The target is a bacterial DUF5678 domain-containing protein.

Target sequence: MTTEKHNYLQLIKANQWASRVFINGDPITITVKDIFVKNSDEFTEFIDQNNEHRILRSELIEVPTFTMD

Starting antibody Fv, numbered sequentially along each chain: VH: QVQLQQWGAGLLKPSETLSLTCAVYGGSLSNYYLSWIRQPPGKGLEWIGEITADGSTNYNPSLKSRVTISVDTSKNQFSLKLSSVTAADTAVYYCARMLIEGTADDYINWGQGTLVTVSS VL: DVVMTQSPLSLPVTPGEPASISCRSSQSPLYPGVDMPVDWYLQKPGQSPQLLIYLTSRRASGVPDRFSGSGSGTDFTLKISRVEAEDVGVYYCMQDSQPPLTFGQGTKVEIK

Structure prediction before any mutation:
């Protein structure tokens, strides 16, 4: 799990944005509700576009990357 | 509705091995910790350990030398063995299925509990 | 091991009045910037524990909205806005951020 991905997920959580990410290659719009650690792994709790309440390892969520120059 | 049903012998003599089985109906073993928790009469809850469907285990250090948890994915079951029991092991034993990841609707399911008494 | 310390251990209540149970963990979350997941359970006499709150603040399905959970860092609280007779039993907090999973000692709630 990268610091960049963690910061992005925290950002969309803090703003409660409905944000597009990729899970198993599929585009999915999520609203992040919490980010937590269980057994040394980071997990993201979110609501998807179908209003399903889901928990997934953060490493499995593909987020946009951007460069700060 | 996911239901956990558990069974095993409820009366043991000191030095015997406690053996309990938990079956999961209406739900998967994948993406869950399959856990055993116990509660001595009139006391609090103690986590014994867990297994995942791939066979990976994690045990409470206080019991680790005596505990074996197993999973049988073909039967949708998991089991607890606790060796060399004493009166201190008298408790209600619960199985539980605890979400790792997936839909939060089935965050945890508990078995009905089995009282195991270790006689003197 | 993470020790979960509940307070009070005994809580006599009058129906219709609010109640509050606290739980403190002996350790912070292992990873800065993320939460420690804390669950709350009610165990009625002769029954398995039933989930009330998961992930610190989420009500489980079917749990009345008079139950709420909150917390951050090492301090966690379960609140019952108006206690009803059916709410009697022993309440446990639990952490599963770090093995071994550990429970608080329990808070016995009873009608006085």
């Amino acid at each position: 799990m990268t610091t960049e991905k963690h910061n992005y997920l925290q950002l969309i959580k803090a703003n409660q944005w409905a944000s597009r990410v990729f899970i198993n290659g599929d585009p999915i719009t999520i609203t992040v509700k919490d980010i937590f650690v269980k057994n040394s792994d980071e997990f993201t709790e979110f609501i998807d576009q179908n209003n399903e309440h889901r928990i997934l390892r953060s490493e499995l969520i593909e987020v946009p990357t951007f460069t700060m120059d | 509705q996911v239901q956990l049903q558990q069974w095993g012998a409820g009366l043991l003599k000191p030095s015997e091995t406690l053996s309990l089985t938990c079956a999961v109906y209406g739900g998967s073993l994948s993406n869950y910790y399959l856990s055993w928790i116990r509660q001595p009469p009139g006391k609090g809850l103690e986590w014994i350990g867990e297994i995942t469907a791939d066979g990976s285990t994690n045990y409470n250090p206080s019991l680790k030398s005596r505990v074996t948890i197993s999973v049988d994915t073909s039967k949708n079951q998991f089991s607890l063995k606790l060796s060399s029991v004493t009166a201190a092991d008298t408790a209600v034993y619960y199985c539980a299925r605890m979400l790792i990841e997936g839909t939060a609707d089935d965050y945890i399911n508990w078995g009905q509990g089995t009282l195991v008494t270790v006689s003197s | 091991d993470v020790v979960m310390t509940q307070s009070p251990l005994s809580l006599p209540v009058t129906p219709g009045e609010p109640a509050s149970i606290s739980c403190r963990s002996s350790q912070s979350p292992l990873y800065p910037g993320v939460d420690m997941p804390v669950d709350w359970y009610l165990q009625k006499p002769g029954q398995s524990p039933q989930l009330l709150i998961y992930l610190t603040s989420r009500r489980a399905s079917g749990v009345p909205d008079r139950f709420s959970g909150s917390g951050s860092g090492t301090d966690f609280t379960l609140k019952i806005s108006r206690v009803e007779a059916e709410d009697v039993g022993v309440y446990y907090c639990m952490q599963d951020s770090q093995p071994p999973l550990t429970f608080g000692q329990g808070t016995k709630v009873e009608i006085k």

All structures and outcomes here are computed predictions, plausible but unconfirmed by measurement.

Q: Light Tyr31 rests on target Val37, and light Asp35 lies beside target Asp34. What does light Tyr31Arg + light Asp35Ser do?

A: Predicted affinity increases, making this mutant the incumbent, the design that subsequent changes build on. Light Arg31 adds a salt bridge to target Glu42. Light Ser35 hydrogen-bonds to target Asp34, probably relieving repulsion, and keeps the backbone bonds to target Ile35 and Val37. Either change could be responsible.

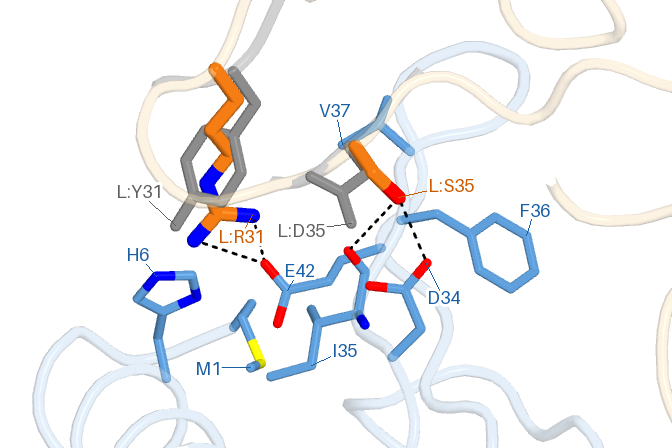
Light Tyr31Arg + light Asp35Ser, with old side chains gray, new ones orange, and target residues including Asp34, Val37 and Glu42 blue. Only one of the repeated predictions is pictured each time, with dashes for its possible hydrogen bonds; the text follows the consensus of the predictions, so the two can differ.

Q: Light Arg31 now contacts target Val37 and Glu42. How does light Arg31Phe fare?

A: It underperforms the incumbent in silico. The ring still touches target Val37 but cannot form the salt bridge, suggesting that charge matters here.

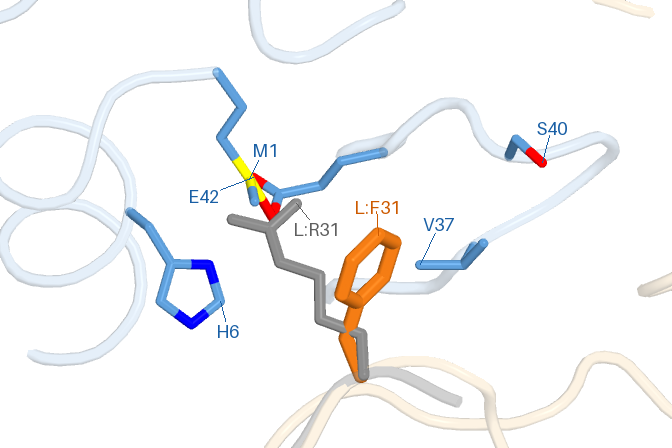
Light Arg31Phe near target Val37 and Glu42.

Q: Heavy Ile100 touches target Phe43, while heavy Ile108 and light Met36 lack consistent target contacts. What follows from heavy Ile100Phe + heavy Ile108Val + light Met36Arg?

A: The mutant is expected to be a stronger binder, and all three changes stay. Only heavy Phe100 steadily touches the target, still at Phe43. Aromatic packing may help, but its contribution is not isolated.

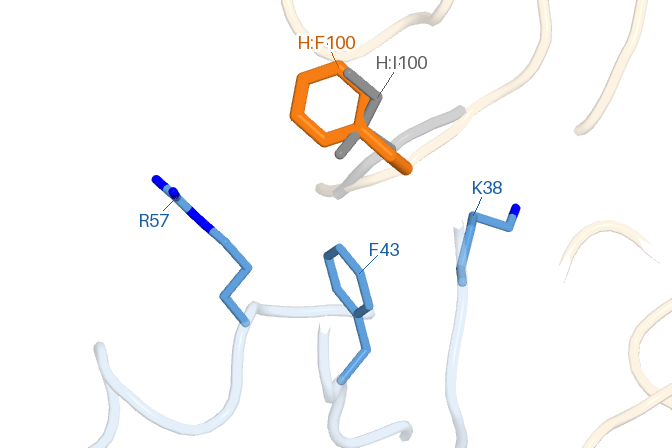
Heavy Ile100Phe with target Lys38, Phe43 and Arg57.

Q: Heavy Ala104 pairs backbones with target His53, light Ser35 bonds to target Asp34, and light Arg58 bridges to target Glu45. What about heavy Ala104Pro + light Ser35Asp + light Arg58Asp?

A: Predicted affinity decreases sharply, and no reliable binding arrangement emerges. Proline cannot donate a backbone hydrogen bond, and both aspartates would face target acids, so any of the three could contribute.

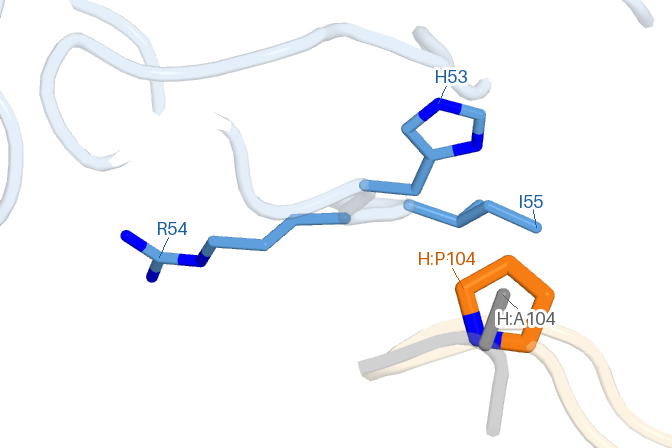
Heavy Ala104Pro beside target His53, Arg54 and Ile55.

Q: Heavy Tyr33 lies against target Lys38 and Asn39. What happens with heavy Tyr33Phe?

A: It outperforms the incumbent in silico and replaces it. The ring keeps both contacts, so the hydroxyl appears unnecessary. Elsewhere, light Val34 gains contact with target Glu42, though the cause of the improvement is unclear.

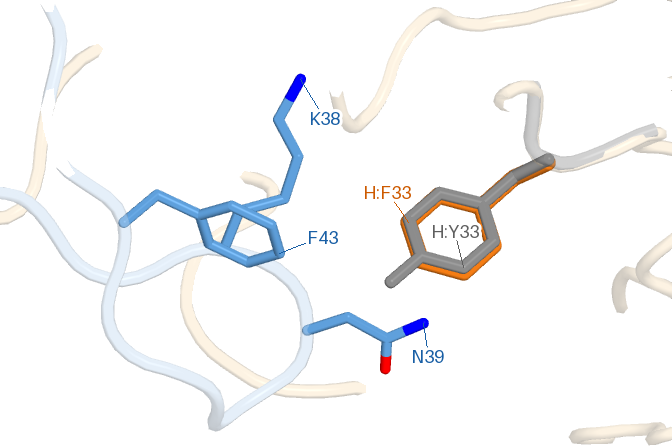
Heavy Tyr33Phe with target Lys38 and Asn39.

Q: Light Ser97, in CDR-L3, hydrogen-bonds to the target backbone at Val37, Asn39 and Ser40. What does light Ser97Ile do?

A: A much weaker binder is expected. The pose shifts, light Ile97 has no lasting target contact, and heavy Phe33 loses target Lys38 and Asn39. The small, polar serine probably anchors this region.

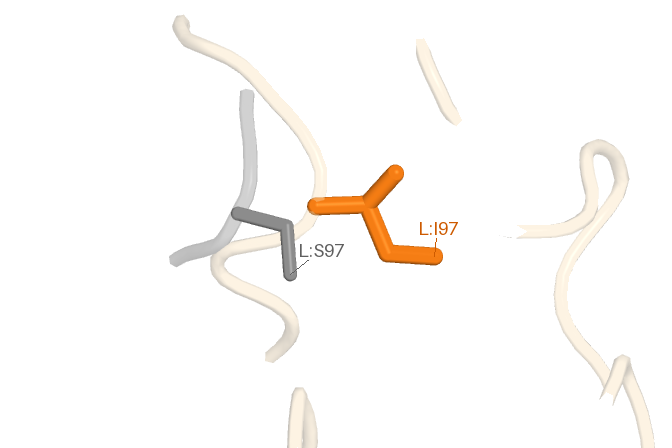
Light Ser97Ile, with the old binder laid onto the new pose and no target residue close enough to draw.

Q: Heavy Thr103 grazes target Glu52 and His53, and light Val34 nestles against target Ile35, Phe36 and Glu42. How does heavy Thr103Glu + light Val34Asn compare?

A: Predicted affinity decreases. Heavy Glu103 approaches the like-charged target Glu52, while light Asn34 bonds to target Gln10 and Glu42 but leaves Ile35 and Phe36. Repulsion, lost hydrophobic packing or both may be responsible.

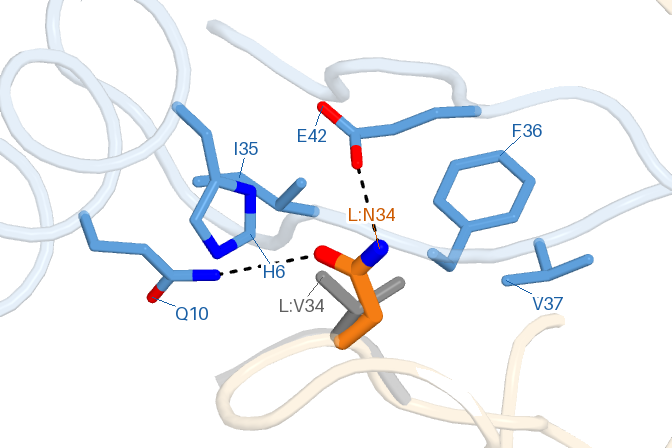
Light Val34Asn among target Gln10, Ile35, Phe36 and Glu42.

Q: What does heavy Thr103Ser do at that glancing contact with target Glu52 and His53?

A: Predicted affinity is essentially unchanged, so threonine stays. Serine only brushes target His53, suggesting that the missing methyl group contributes little.

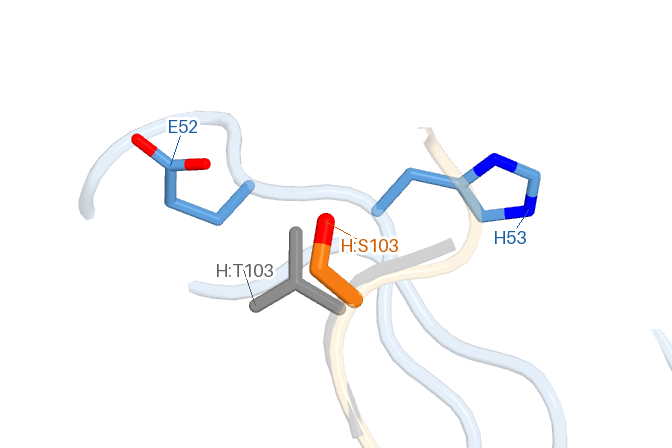
Heavy Thr103Ser beside target Glu52 and His53.

Q: Light Pro99 rests against target Asn39. What comes of light Pro99Tyr?

A: The mutant underperforms in silico. Tyrosine hydrogen-bonds to target Asn39 and reaches Ser40, but light Ser97 loses its backbone bond to target Asn39. Proline may hold the loop in a useful shape.

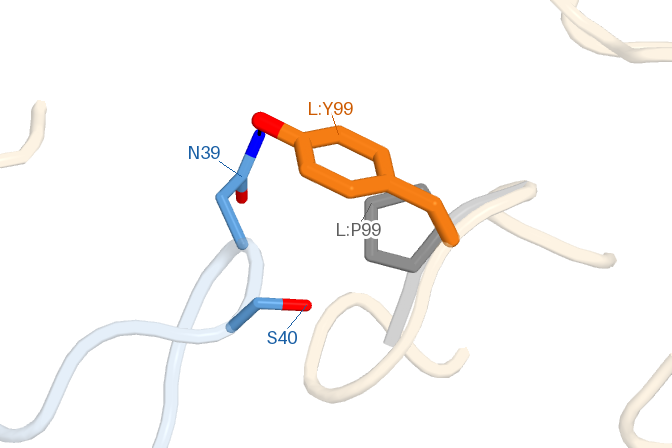
Light Pro99Tyr with target Asn39 and Ser40.

Q: Heavy Phe100 contacts target Phe43, and light Ser35 bonds to target Asp34. What about heavy Phe100Ile + light Ser35Arg?

A: This is expected to be a weaker binder. Heavy Ile100 still touches target Phe43. Light Arg35 forms a salt bridge with target Asp34 but approaches the positive target Lys13. That repulsion, or losing the aromatic ring, may outweigh the bridge.

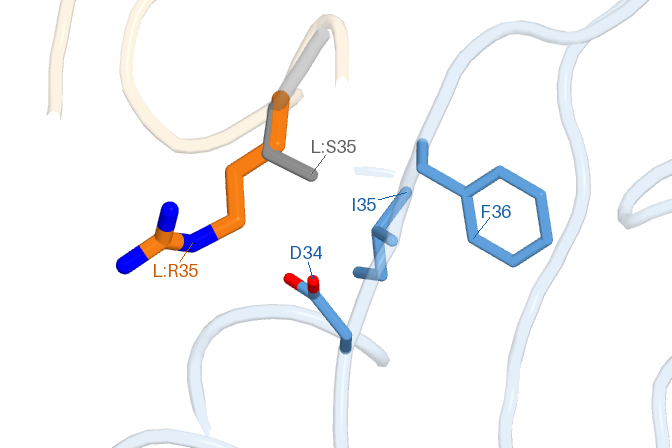
Light Ser35Arg near target Asp34, Ile35 and Phe36.

Q: Heavy Thr103 still just reaches target Glu52 and His53. How does heavy Thr103Gln fare?

A: It performs about equally in silico and is not kept. Glutamine lies against target Glu52 and hydrogen-bonds to it, perhaps merely replacing bonds to water.

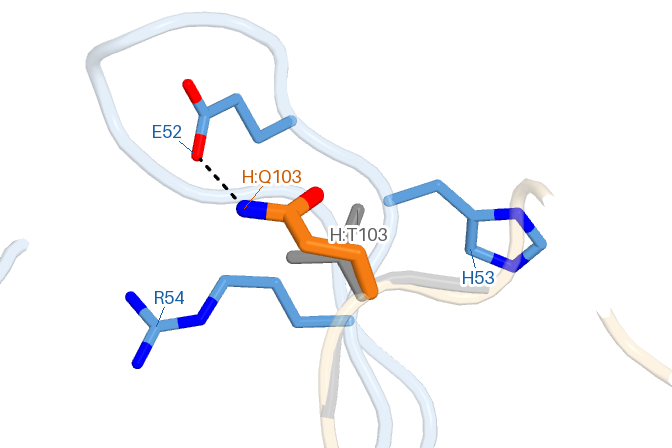
Heavy Thr103Gln with target Glu52, His53 and Arg54.

Q: Heavy Tyr107 bonds to target Lys38 and touches Ile55, while light Leu55 contacts target Phe36 and Glu45. What follows from heavy Tyr107Gly + light Leu55Glu?

A: Predicted affinity decreases steeply, and the antibody cannot be placed with confidence. Glycine removes a large contacting side chain, and glutamate would put negative charge near target Glu45. Either could be disruptive.

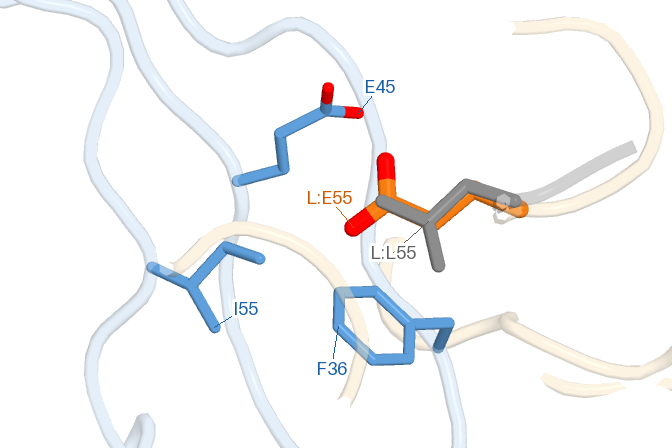
Light Leu55Glu laid onto the incumbent's pose, near target Phe36, Glu45 and Ile55.

Q: Light Asp96 forms a salt bridge with target Lys38. What does light Asp96Asn do?

A: It underperforms the incumbent in silico. A backbone hydrogen bond links it to target Lys38, but the bridge and a backbone bond to target Asn39 are gone. With size nearly unchanged, the missing charge is the likely cause.

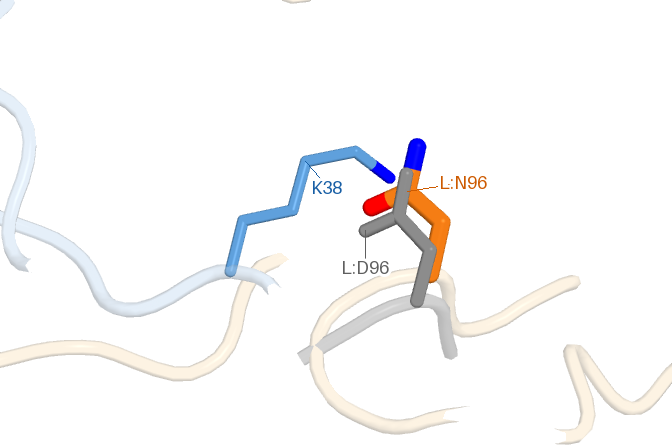
Light Asp96Asn beside target Lys38.

Q: Light Val34 sits against target Ile35, Phe36 and Glu42. How does light Val34Phe compare?

A: The mutant is expected to be a far weaker binder. The ring keeps target Glu42 but trades Ile35 and Phe36 for His6 and Val37, suggesting that it is too bulky for valine's niche.

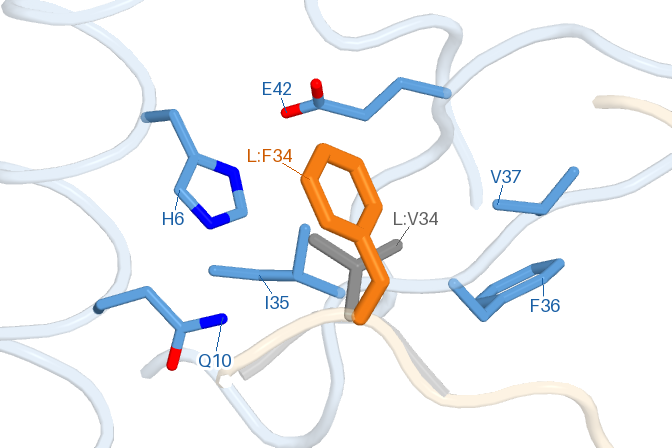
Light Val34Phe among target His6, Ile35, Phe36, Val37 and Glu42.

Q: Light Pro37 leans on target Phe36. What happens with light Pro37Ser?

A: Predicted affinity decreases greatly. Serine scarcely reaches the target ring, and the loss of proline's rigidity may also loosen CDR-L1.

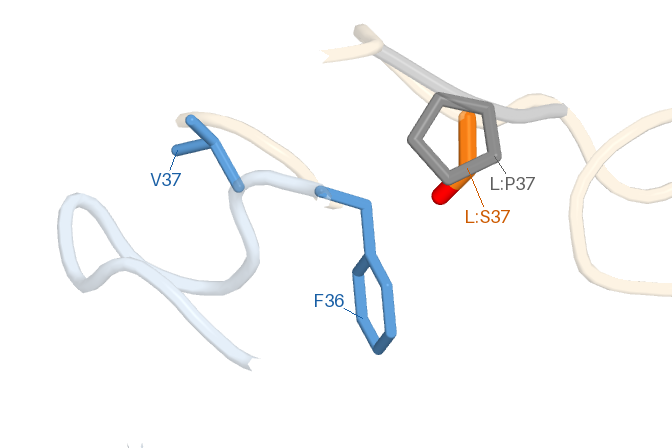
Light Pro37Ser near target Phe36 and Val37.

Q: Light Arg31 touches target His6 and pairs with target Glu42. What about light Arg31Lys?

A: The two designs are roughly level in silico, and arginine stays. Lysine preserves both contacts, supporting the idea that positive charge is what counts.

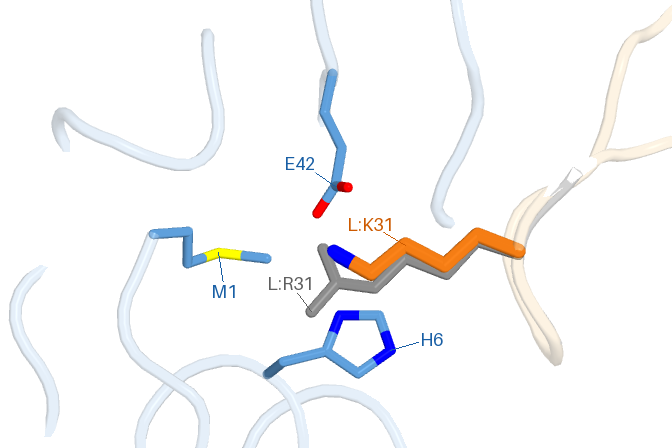
Light Arg31Lys with target His6 and Glu42.

Q: Heavy Phe33 lies against target Lys38 and Asn39. What does heavy Phe33Leu do?

A: Predicted affinity increases, and the mutant becomes the incumbent. Leucine only grazes target Asn39, and hydrogen bonds elsewhere to target Lys38 and Asn39 disappear. However, heavy Leu99 now meets target Ile55, and heavy Phe100 meets target Arg57. The smaller side chain may let CDR-H3 settle more closely.

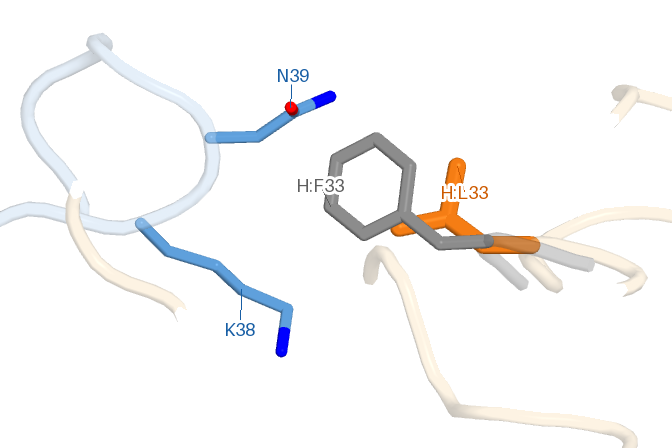
Heavy Phe33Leu beside target Lys38 and Asn39.

The best design overall carries heavy Tyr33Leu + Ile100Phe + Ile108Val and light Tyr31Arg + Asp35Ser + Met36Arg. It far outperforms the starting antibody in silico, with a confidently modelled interface.

Final sequence: VH: QVQLQQWGAGLLKPSETLSLTCAVYGGSLSNYLLSWIRQPPGKGLEWIGEITADGSTNYNPSLKSRVTISVDTSKNQFSLKLSSVTAADTAVYYCARMLFEGTADDYVNWGQGTLVTVSS VL: DVVMTQSPLSLPVTPGEPASISCRSSQSPLRPGVSRPVDWYLQKPGQSPQLLIYLTSRRASGVPDRFSGSGSGTDFTLKISRVEAEDVGVYYCMQDSQPPLTFGQGTKVEIK

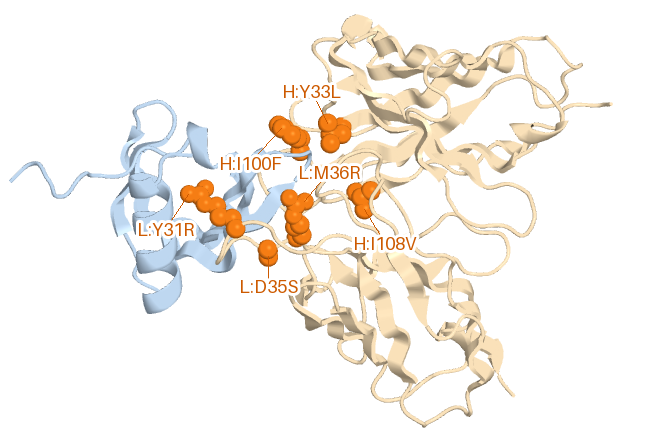
The final complex, with the target pale blue, the binder pale orange, and side chains that differ from the start as orange spheres.

The predictions favor a binder that pairs backbones with two target segments: light Ser35, Asp96 and Ser97 along target Ile35 to Ser40, and heavy Gly102 and Ala104 along target His53 to Ile55. Small polar side chains suit light 35 and 97. Around them, charges should complement the target: arginine or lysine at light 31 for target Glu42, and aspartate at light 96 for target Lys38. Light Arg58 and heavy Glu101 also bridge to target Glu45 and Arg57, respectively, though neither is tested alone.

Compact nonpolar residues, light Val34, Pro37 and Leu55, surround target Phe36, while heavy Phe100 covers target Phe43. Leucine is favored over phenylalanine or tyrosine at heavy 33, and heavy 103 tolerates serine or glutamine. The predictions argue against extra bulk at light 34 or 97, replacing light Pro37 or Pro99, and, less certainly, placing acids beside target Asp34, Glu45 or Glu52.